Mutating a helical minibinder against a Fusobacterium excisionase family protein

The surface this binder covers is a small hydrophobic patch with lysines around it. Proline, isoleucine and tyrosine side chains from the target's helices lie beside a leucine on a strand and an asparagine in a loop. The target is an excisionase family DNA binding domain-containing protein from Fusobacterium, and the sequence here may be just one domain of it.

Target sequence: MLEKYPDILKVPEISQILRIGIQKVYKLLKSGEIKNKKIGNLYFISKEDLIKYIRGNKTKNSSSLSIKEKRDESKI

Starting minibinder, 90 residues: SSSDEDISIVGDMIEQLKEELLEKLGSKRRVKRMMRRAARAFERGDEKALRRIARGMPAANLFDDIINFARDNGLFKEAAKFARKAIKKL

The two are predicted to dock like this:
Amino acid sequence: MLEKYPDILKVPEISQILRIGIQKVYKLLKSGEIKNKKIGNLYFISKEDLIKYIRGNKTKNSSSLSIKEKRDESKI
Amino acid sequence: SSSDEDISIVGDMIEQLKEELLEKLGSKRRVKRMMRRAARAFERGDEKALRRIARGMPAANLFDDIINFARDNGLFKEAAKFARKAIKKL
């Protein structure tokens, strides 16, 4: 759960939460796929906006075949 | 293009490293020293030195990510430039 994280997240925290490379986080932020605020060179992301991305990404990638295949591979 | 985006990304990553080091070390002088070591190692393309610096750094995971990204995209010289710029802002 995200309860242990502050309400406003920084890039390393996003990378940790999503378990993706930090360069992928920057690409998602620059594309606007994760709603964010950039102040100077630093990005700030609300928990709400991260959750929206996670839920939207699940829906987008939730073709039953894709999700089922991933779960089966991780169990095996 | 994607190359310009990657240059921008490494710049943003270096600034994030500076902020994390400031938070964890609490000393501008210590941050400057560490960033200068990193900048010289990036300039030389010396990955072995960079990994050694990372092991002695409180933001080791972030620095390793920067090394990986810069190596994979041929951006060590750009990383050195951004590290020197970040020092100048301290």

All structures and binding effects described here are computed, and none has been measured.

The starting binder meets the target with helices 1 and 4. On helix 1, Ile9 and Met13 rest against target Tyr26, while Asp12 forms salt bridges with target Lys30 and Lys38 and a hydrogen bond with target Asn41. Farther along, binder Gln16 and Glu19 touch target Leu42, and binder Glu23 pairs with target Lys10. On helix 4, Asp65 meets target Ile22, and binder Phe69 meets target Gln23. Mutations are always in the binder, and each design is made from the best one so far, which I call the working design.

1. Glu15→Val + Asp65→Ser scores far above the starting design. On helix 1, Glu15 touches target Asn41, and valine keeps that contact while also reaching target Leu42. On helix 4, serine sits against target Ile22 as the aspartate does, and binder Leu62 now joins it there. Both mutations remove a carboxylate from beside a hydrophobic side chain, which plausibly makes the patch easier to bury, though their separate shares are unknown. This becomes the working design.

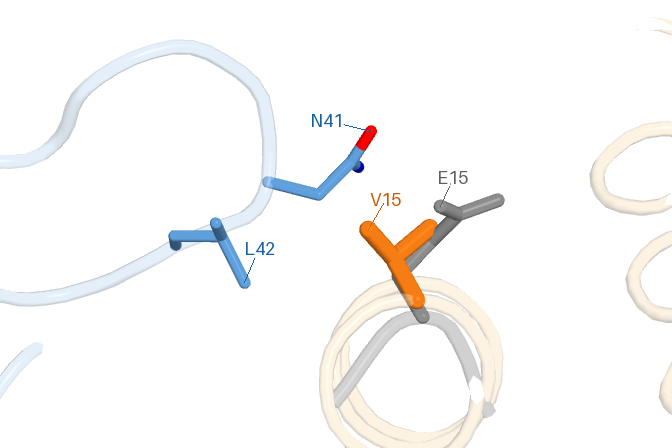
Glu15→Val beside target Asn41 and Leu42, with the old side chain in gray, the new one in orange and target residues in blue. Here and below, any dashes link polar atoms that lie close in one sampled model; the description keeps to bonds found in a majority of the models.

2. Glu5→Val + Val15→Tyr + Glu23→Gln is predicted to diminish binding sharply. In the working design, Glu5 grazes target Lys27 and Lys30, binder Val15 lies against target Asn41 and Leu42, and binder Glu23 pairs with target Lys10. The model cannot place the variant reliably, so there are no new contacts to read. Tyrosine may be too large for the valine's spot, or removing acids near lysines may be costly.

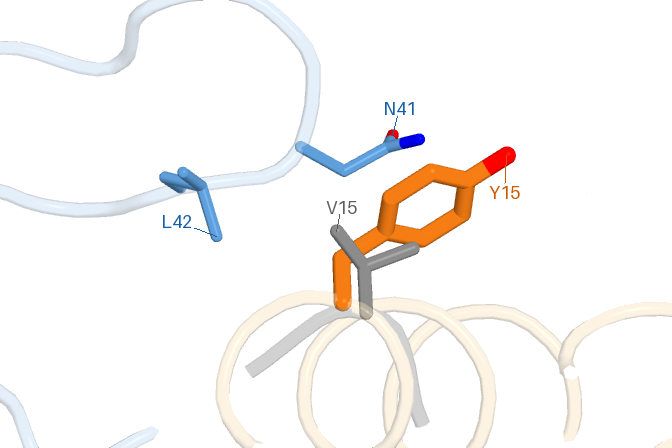
Val15→Tyr with target Asn41 and Leu42.

3. Asp12→Ala + Glu19→Asp is far inferior to the working design by the score. Asp12 lies against target Tyr26, bridges to target Lys30 and Lys38, and hydrogen-bonds to target Asn41, while binder Glu19 touches target Leu42. The variant docks differently, with Ala12 against target Phe44 and binder Asp19 lacking a stable partner. Losing the polar network at position 12 is a likely cause, but the shorter side chain at 19 may contribute.

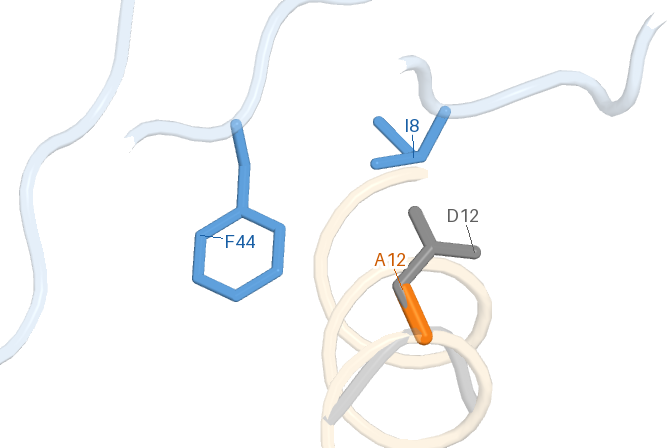
Asp12→Ala with target Ile8 and Phe44, the old binder overlaid on the new pose.

4. With Leu62→Ala, the binder is much less likely to bind, by the model. Leu62 on helix 4 covers target Ile22, and trimming it to a methyl group leaves no dependable docking arrangement. Since this is the only mutation, the loss belongs to position 62. Alanine is presumably too short to supply the hydrophobic contact, although it could also support the binder's own fold less well.

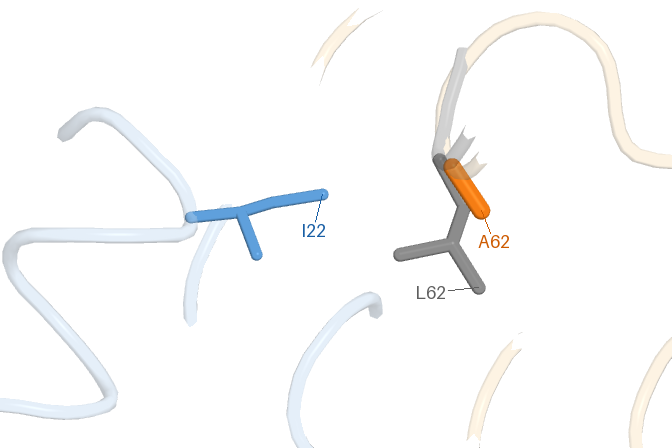
Leu62→Ala near target Ile22, the variant superimposed on the earlier design's pose.

5. Glu19→Asp + Leu62→Ile scores far below the working design. The original side chains touch target Leu42 and Ile22, respectively, and after the mutations the binder's placement is uncertain. Both swaps preserve chemical class but alter shape: aspartate is a methylene shorter, and isoleucine branches closer to the backbone. Both also tend to favor helices less than the residues they replace, so either could be responsible.

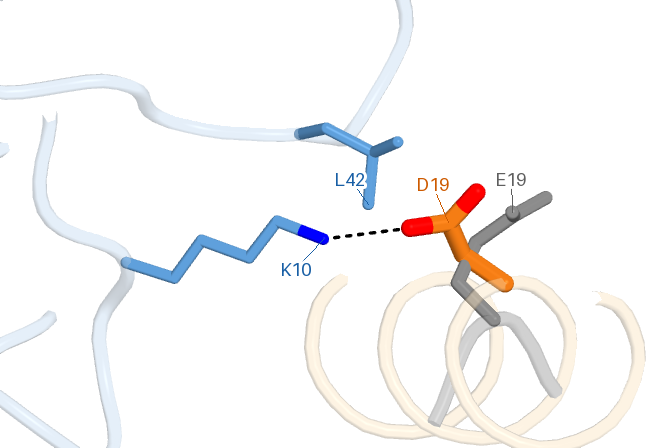
Glu19→Asp with target Lys10 and Leu42.

6. Arg36→Glu is predicted to boost binding. Position 36 is on helix 2, where neither arginine nor glutamate keeps any contact with the target, so the contacts do not explain the gain. A more negative binder may suit this lysine-rich target at long range, or the mutation may ease repulsion within the binder's own basic helix. Glu36 is carried forward with Val15 and Ser65.

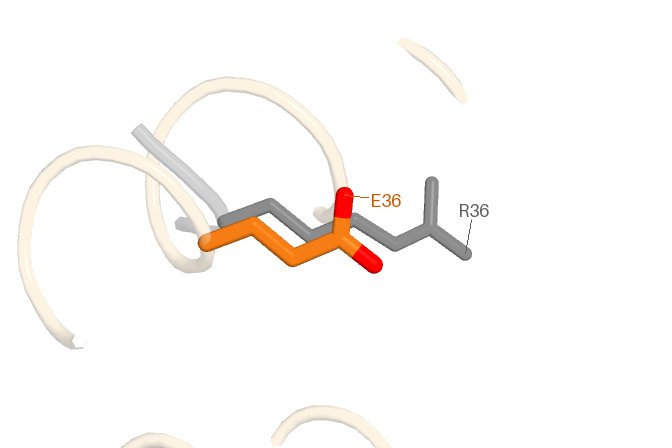
Arg36→Glu, with no target residue near enough to draw.

7. Asp12→Ala + Val15→Ala + Arg55→Lys is expected to be a much weaker binder. Asp12 gives up its salt bridges to target Lys30 and Lys38 and its hydrogen bond to target Asn41, and the binder again shifts to put Ala12 against target Phe44. Binder Ala15 loses the valine's contacts with target Asn41 and Leu42, while position 55 on helix 3 is off the interface before and after. Asp12→Ala is shared with design 3, which suggests that the aspartate helps set the binder's orientation.

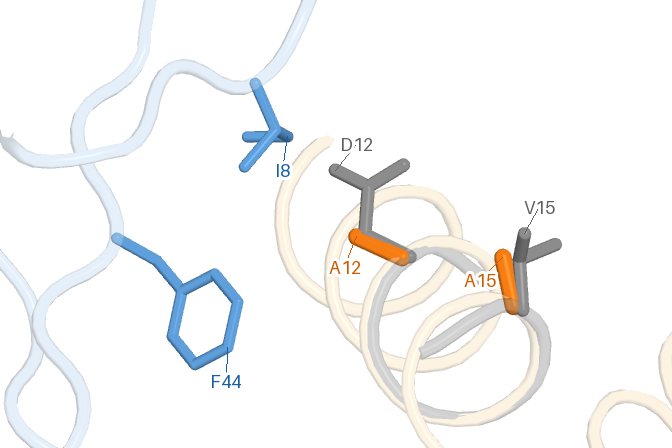
Asp12→Ala + Val15→Ala with target Ile8 and Phe44, the old binder overlaid on the new pose.

8. Ser8→Asp + Leu62→Met + Asn73→Lys is superior by the score. Met62 keeps the leucine's contact with target Ile22 and extends to target Tyr26, a good setting for a flexible thioether, which associates well with aromatic rings. Binder Asp8 only brushes target Lys30, where serine makes a hydrogen bond, and position 73 on helix 4 has no lasting contact either way. Elsewhere, binder Glu5 gains a salt bridge to target Lys27 and rests against target Lys30, binder Glu20 reaches target Pro12, and binder Asp12 loses its bridge to target Lys30. Methionine is an appealing explanation, but its effect is not isolated. All three mutations enter the working design.

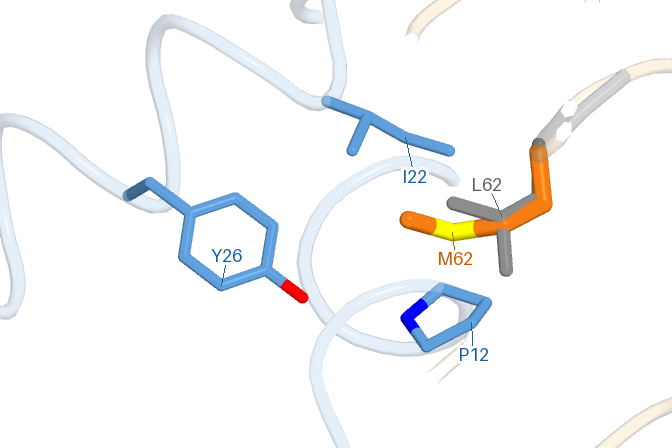
Leu62→Met with target Pro12, Ile22 and Tyr26.

9. Asp8→Ser + Gln16→Phe + Phe69→Lys scores far below the new working design. Beforehand, Gln16 fits against target Pro12 and Leu42, and binder Phe69 against target Gln23; afterward, no trustworthy complex emerges. Position 8 merely returns to its earlier serine. A rigid ring at 16 may crowd the site, and lysine at 69 brings positive charge toward a basic surface, but these effects cannot be separated here.

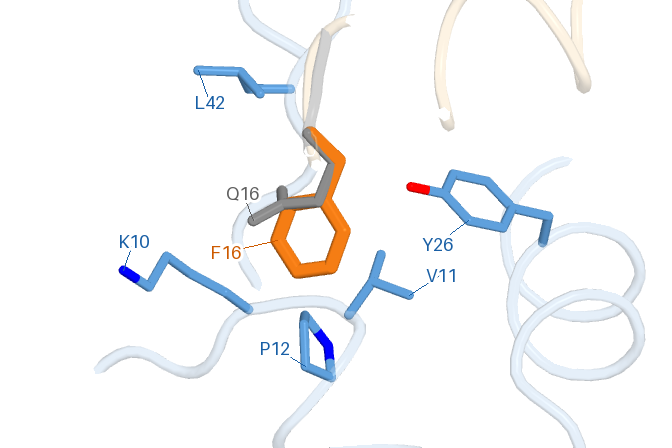
Gln16→Phe with target Lys10, Val11, Pro12, Tyr26 and Leu42, the variant superimposed on the earlier design's pose.

10. Glu5→Gln alone is predicted to diminish binding greatly. Near the start of helix 1, Glu5 pairs with target Lys27 and lies along target Lys30, whereas glutamine only skims the latter. Binder Ile9 also loses target Lys27, and binder Glu20 loses target Pro12. Because glutamine is about the same size as glutamate, the charge is probably what holds this end of the helix in place.

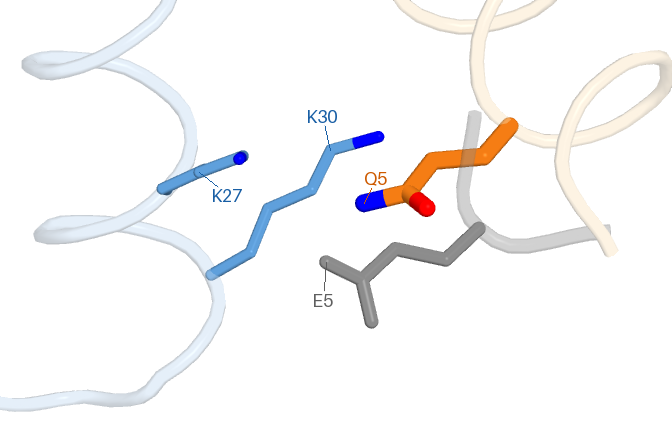
Glu5→Gln with target Lys27 and Lys30.

11. Val15→Phe + Gln16→Met is much less likely to bind, by the model. Phe15 keeps target Asn41, and binder Met16 touches target Val11, Pro12 and Tyr26, but neither retains target Leu42. Binder Asp12 gains a hydrogen bond to target Tyr43, and binder Met13 reaches target Ile22. Against that, binder Glu5 loses its salt bridge, binder Met62 leaves target Ile22, and binder Lys73 approaches the like charge of target Lys27. The new side chains seem to disturb the fit well beyond their own positions.

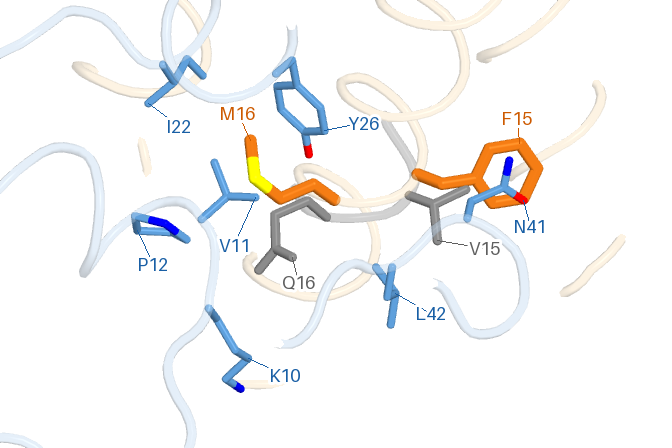
Val15→Phe + Gln16→Met among target residues including Val11, Pro12, Tyr26, Asn41 and Leu42.

12. Asp12→Gln + Met62→Leu is far inferior by the score. The first mutation removes the charge that pairs with target Lys38, and the second replaces the methionine spanning target Ile22 and Tyr26. The model finds no convincing placement for the result. Leucine at 62 docks in earlier working designs, so suspicion falls more on Gln12, though this pair alone cannot settle it.

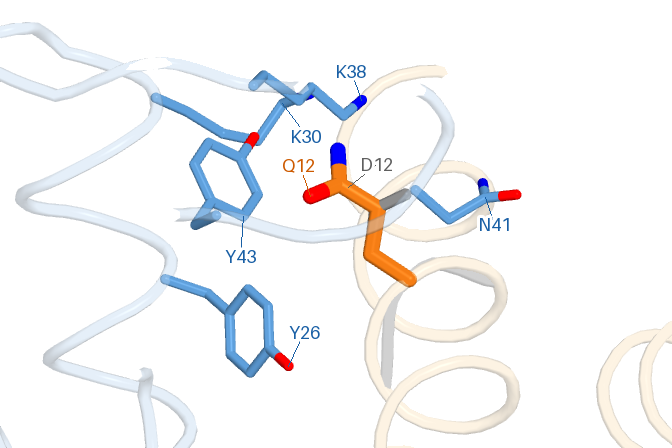
Asp12→Gln with target Tyr26, Lys30, Lys38, Asn41 and Tyr43, the variant superimposed on the earlier design's pose.

13. The Met62→His design is expected to be a much weaker binder. Histidine still touches target Ile22 and Tyr26, so its immediate partners do not account for the drop. A rigid, polar ring may simply suit this hydrophobic spot less well than methionine. Binder Glu20 also loses target Pro12 and binder Lys73 comes close to target Lys27, while binder Asp12 gains a hydrogen bond to target Tyr43.

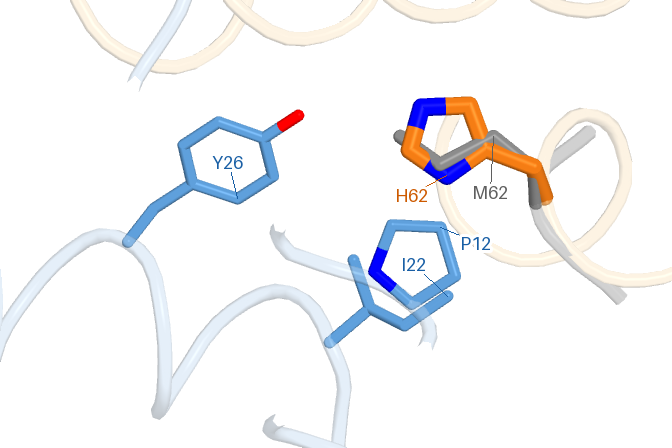
Met62→His with target Pro12, Ile22 and Tyr26.

14. Glu5→Gln + Met62→Tyr + Phe69→Asn scores below the working design. Gln5 keeps target Lys30 but cannot form the salt bridge to target Lys27, which binder Asp6 and Ile9 also release. Binder Tyr62 touches target Pro12 and Ile22 and hydrogen-bonds to target Tyr26, while binder Asn69 hardly reaches target Gln23. Binder Glu20 gains a salt bridge to target Lys10. The drop is smaller than for Glu5→Gln alone, so one or both of the other mutations appear to compensate in part.

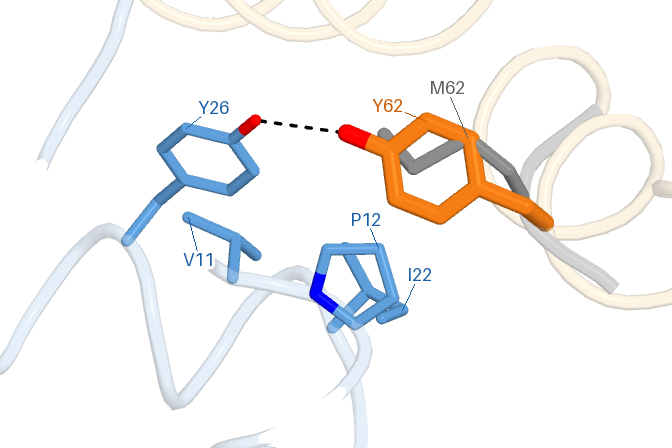
Met62→Tyr with target Val11, Pro12, Ile22 and Tyr26.

15. Asp12→Ser is predicted to diminish binding by a wide margin. Serine stays against target Tyr26 and Tyr43 and hydrogen-bonds to the backbone of target Asn41, but it has no charge to offer target Lys38. Binder Asp8 takes over that salt bridge, and binder Glu23 loses its own to target Lys10. An acid one helical turn away apparently cannot stand in for one at position 12.

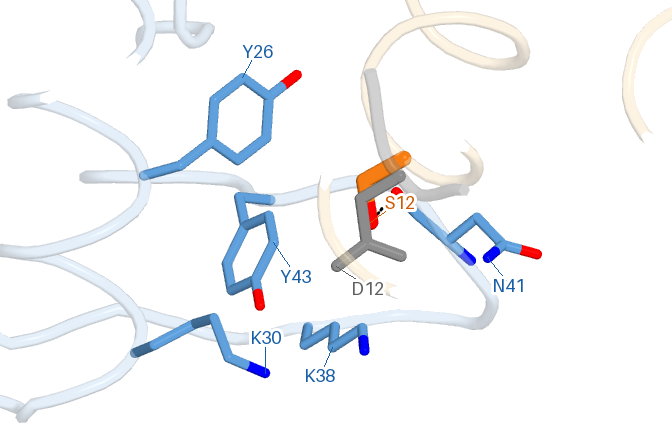
Asp12→Ser with target Tyr26, Lys30, Lys38, Asn41 and Tyr43.

16. Glu23→Trp scores about level with the working design. The salt bridge from this end of helix 1 to target Lys10 disappears, and tryptophan finds no regular partner. That ion pair therefore seems to add little, as is common for exposed charges at an interface's edge. The working design keeps Glu23.

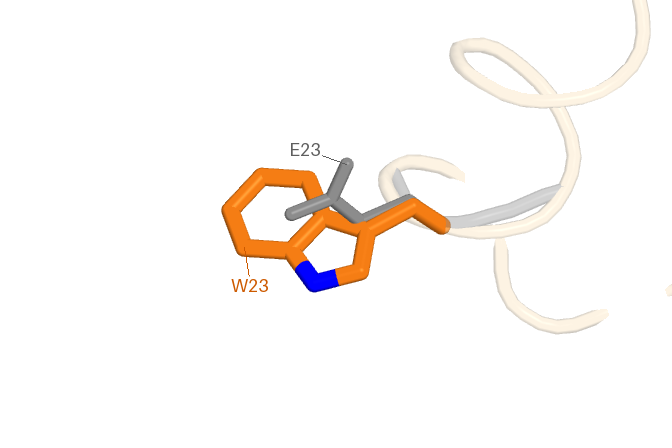
Glu23→Trp, the old binder overlaid on the new pose, with no target residue near enough to draw.

17. Gln16→Ile makes the design much less likely to bind, by the model. Glutamine extends from helix 1 to target Pro12 and Leu42, and with isoleucine the model cannot settle on a binding mode. Although those neighbors are hydrophobic, a shorter, β-branched side chain may have the wrong shape to fit between them.

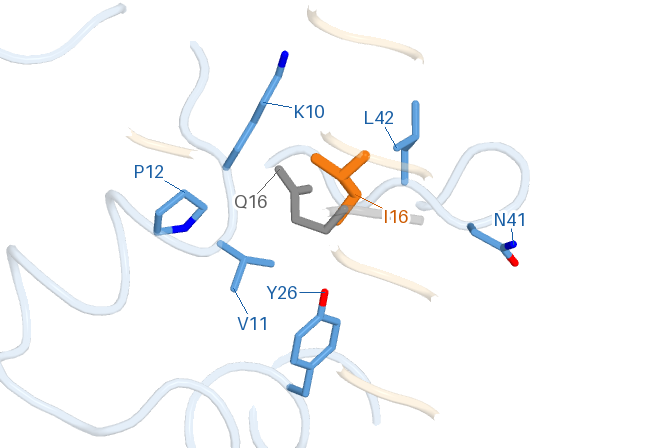
Gln16→Ile with target Lys10, Val11, Pro12, Tyr26, Asn41 and Leu42.

18. Asp12→Gln on its own is far inferior by the score. Aspartate nestles against target Tyr26 and Tyr43 while bonding to target Lys38 and Asn41, and the longer, neutral glutamine leaves the complex poorly defined. This mutation is thus enough to produce a loss like that of design 12, even with Met62 present. Together with the alanine and serine variants, it points to a need for a carboxylate here.

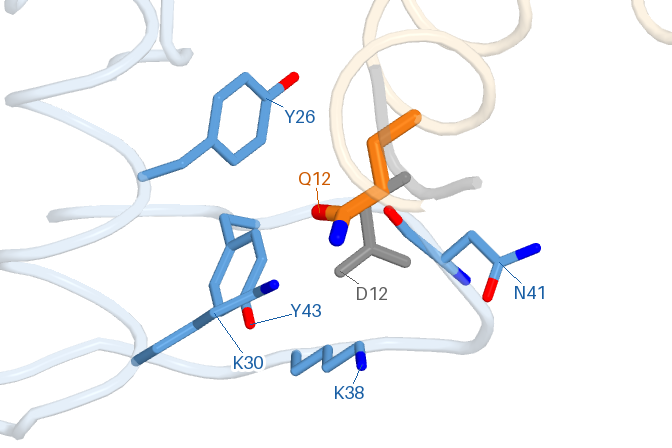
Asp12→Gln with target Tyr26, Lys30, Lys38, Asn41 and Tyr43.

19. Gln16→Met scores far below the working design. Glutamine's contacts with target Pro12 and Leu42 give way to a placement too uncertain to interpret. Methionine is unbranched and similar in length, so shape alone is an unlikely explanation for all the losses at 16. The polar amide may matter, although the contacts show no hydrogen bond from it to the target. The loss in design 11 therefore cannot be pinned on Phe15.

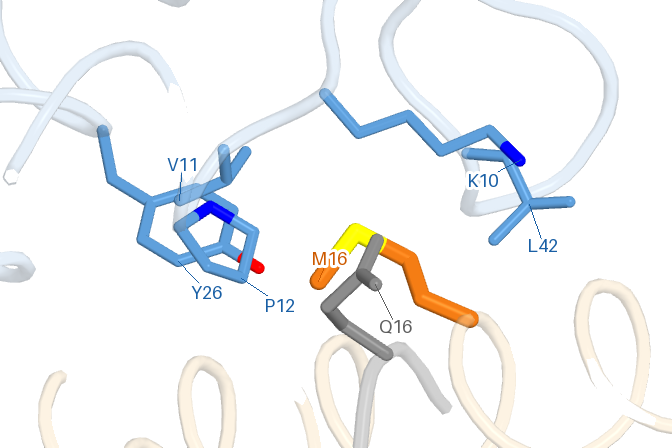
Gln16→Met with target Lys10, Val11, Pro12, Tyr26 and Leu42.

The best design overall is design 8, which carries Ser8→Asp + Glu15→Val + Arg36→Glu + Leu62→Met + Asp65→Ser + Asn73→Lys. It scores far above the start, and its interface is predicted with confidence.

Final sequence: SSSDEDIDIVGDMIVQLKEELLEKLGSKRRVKRMMERAARAFERGDEKALRRIARGMPAANMFDSIINFARDKGLFKEAAKFARKAIKKL

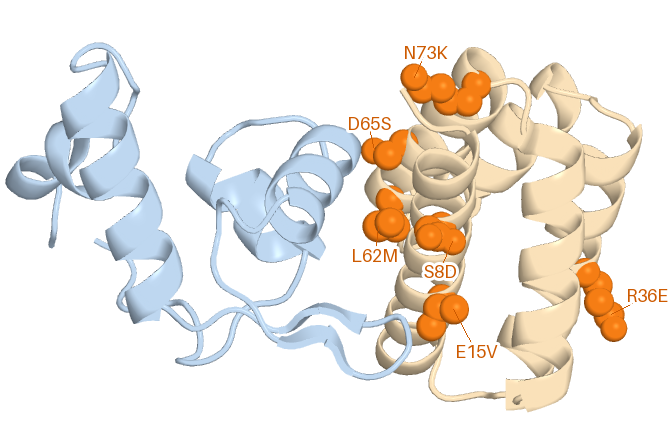
The whole final complex, with the target in pale blue, the binder in pale orange and side chains that differ from the start as orange spheres.

The predictions favor a binder that offers acids to the target's lysines and uncharged side chains to its hydrophobic patch. On helix 1, the best-supported choices are Glu5 facing target Lys27, Asp12 facing target Lys38 and Asn41, and Gln16 against target Pro12 and Leu42. On helix 4, they favor a sizeable hydrophobic residue at 62 over target Ile22, with methionine also reaching target Tyr26. Binder Val15 and Ser65 are favored as a pair, and Glu36 helps from outside the interface. Binder Ile9 and Met13 cover target Tyr26 but are never varied, while the salt bridge from position 23 appears dispensable.

The changes to avoid, by these predictions, are neutralizing binder position 5 or 12, replacing Gln16 with a hydrophobic residue, and putting alanine or histidine at 62. Shortening binder Glu19 also deserves caution, though it is tested only alongside other mutations.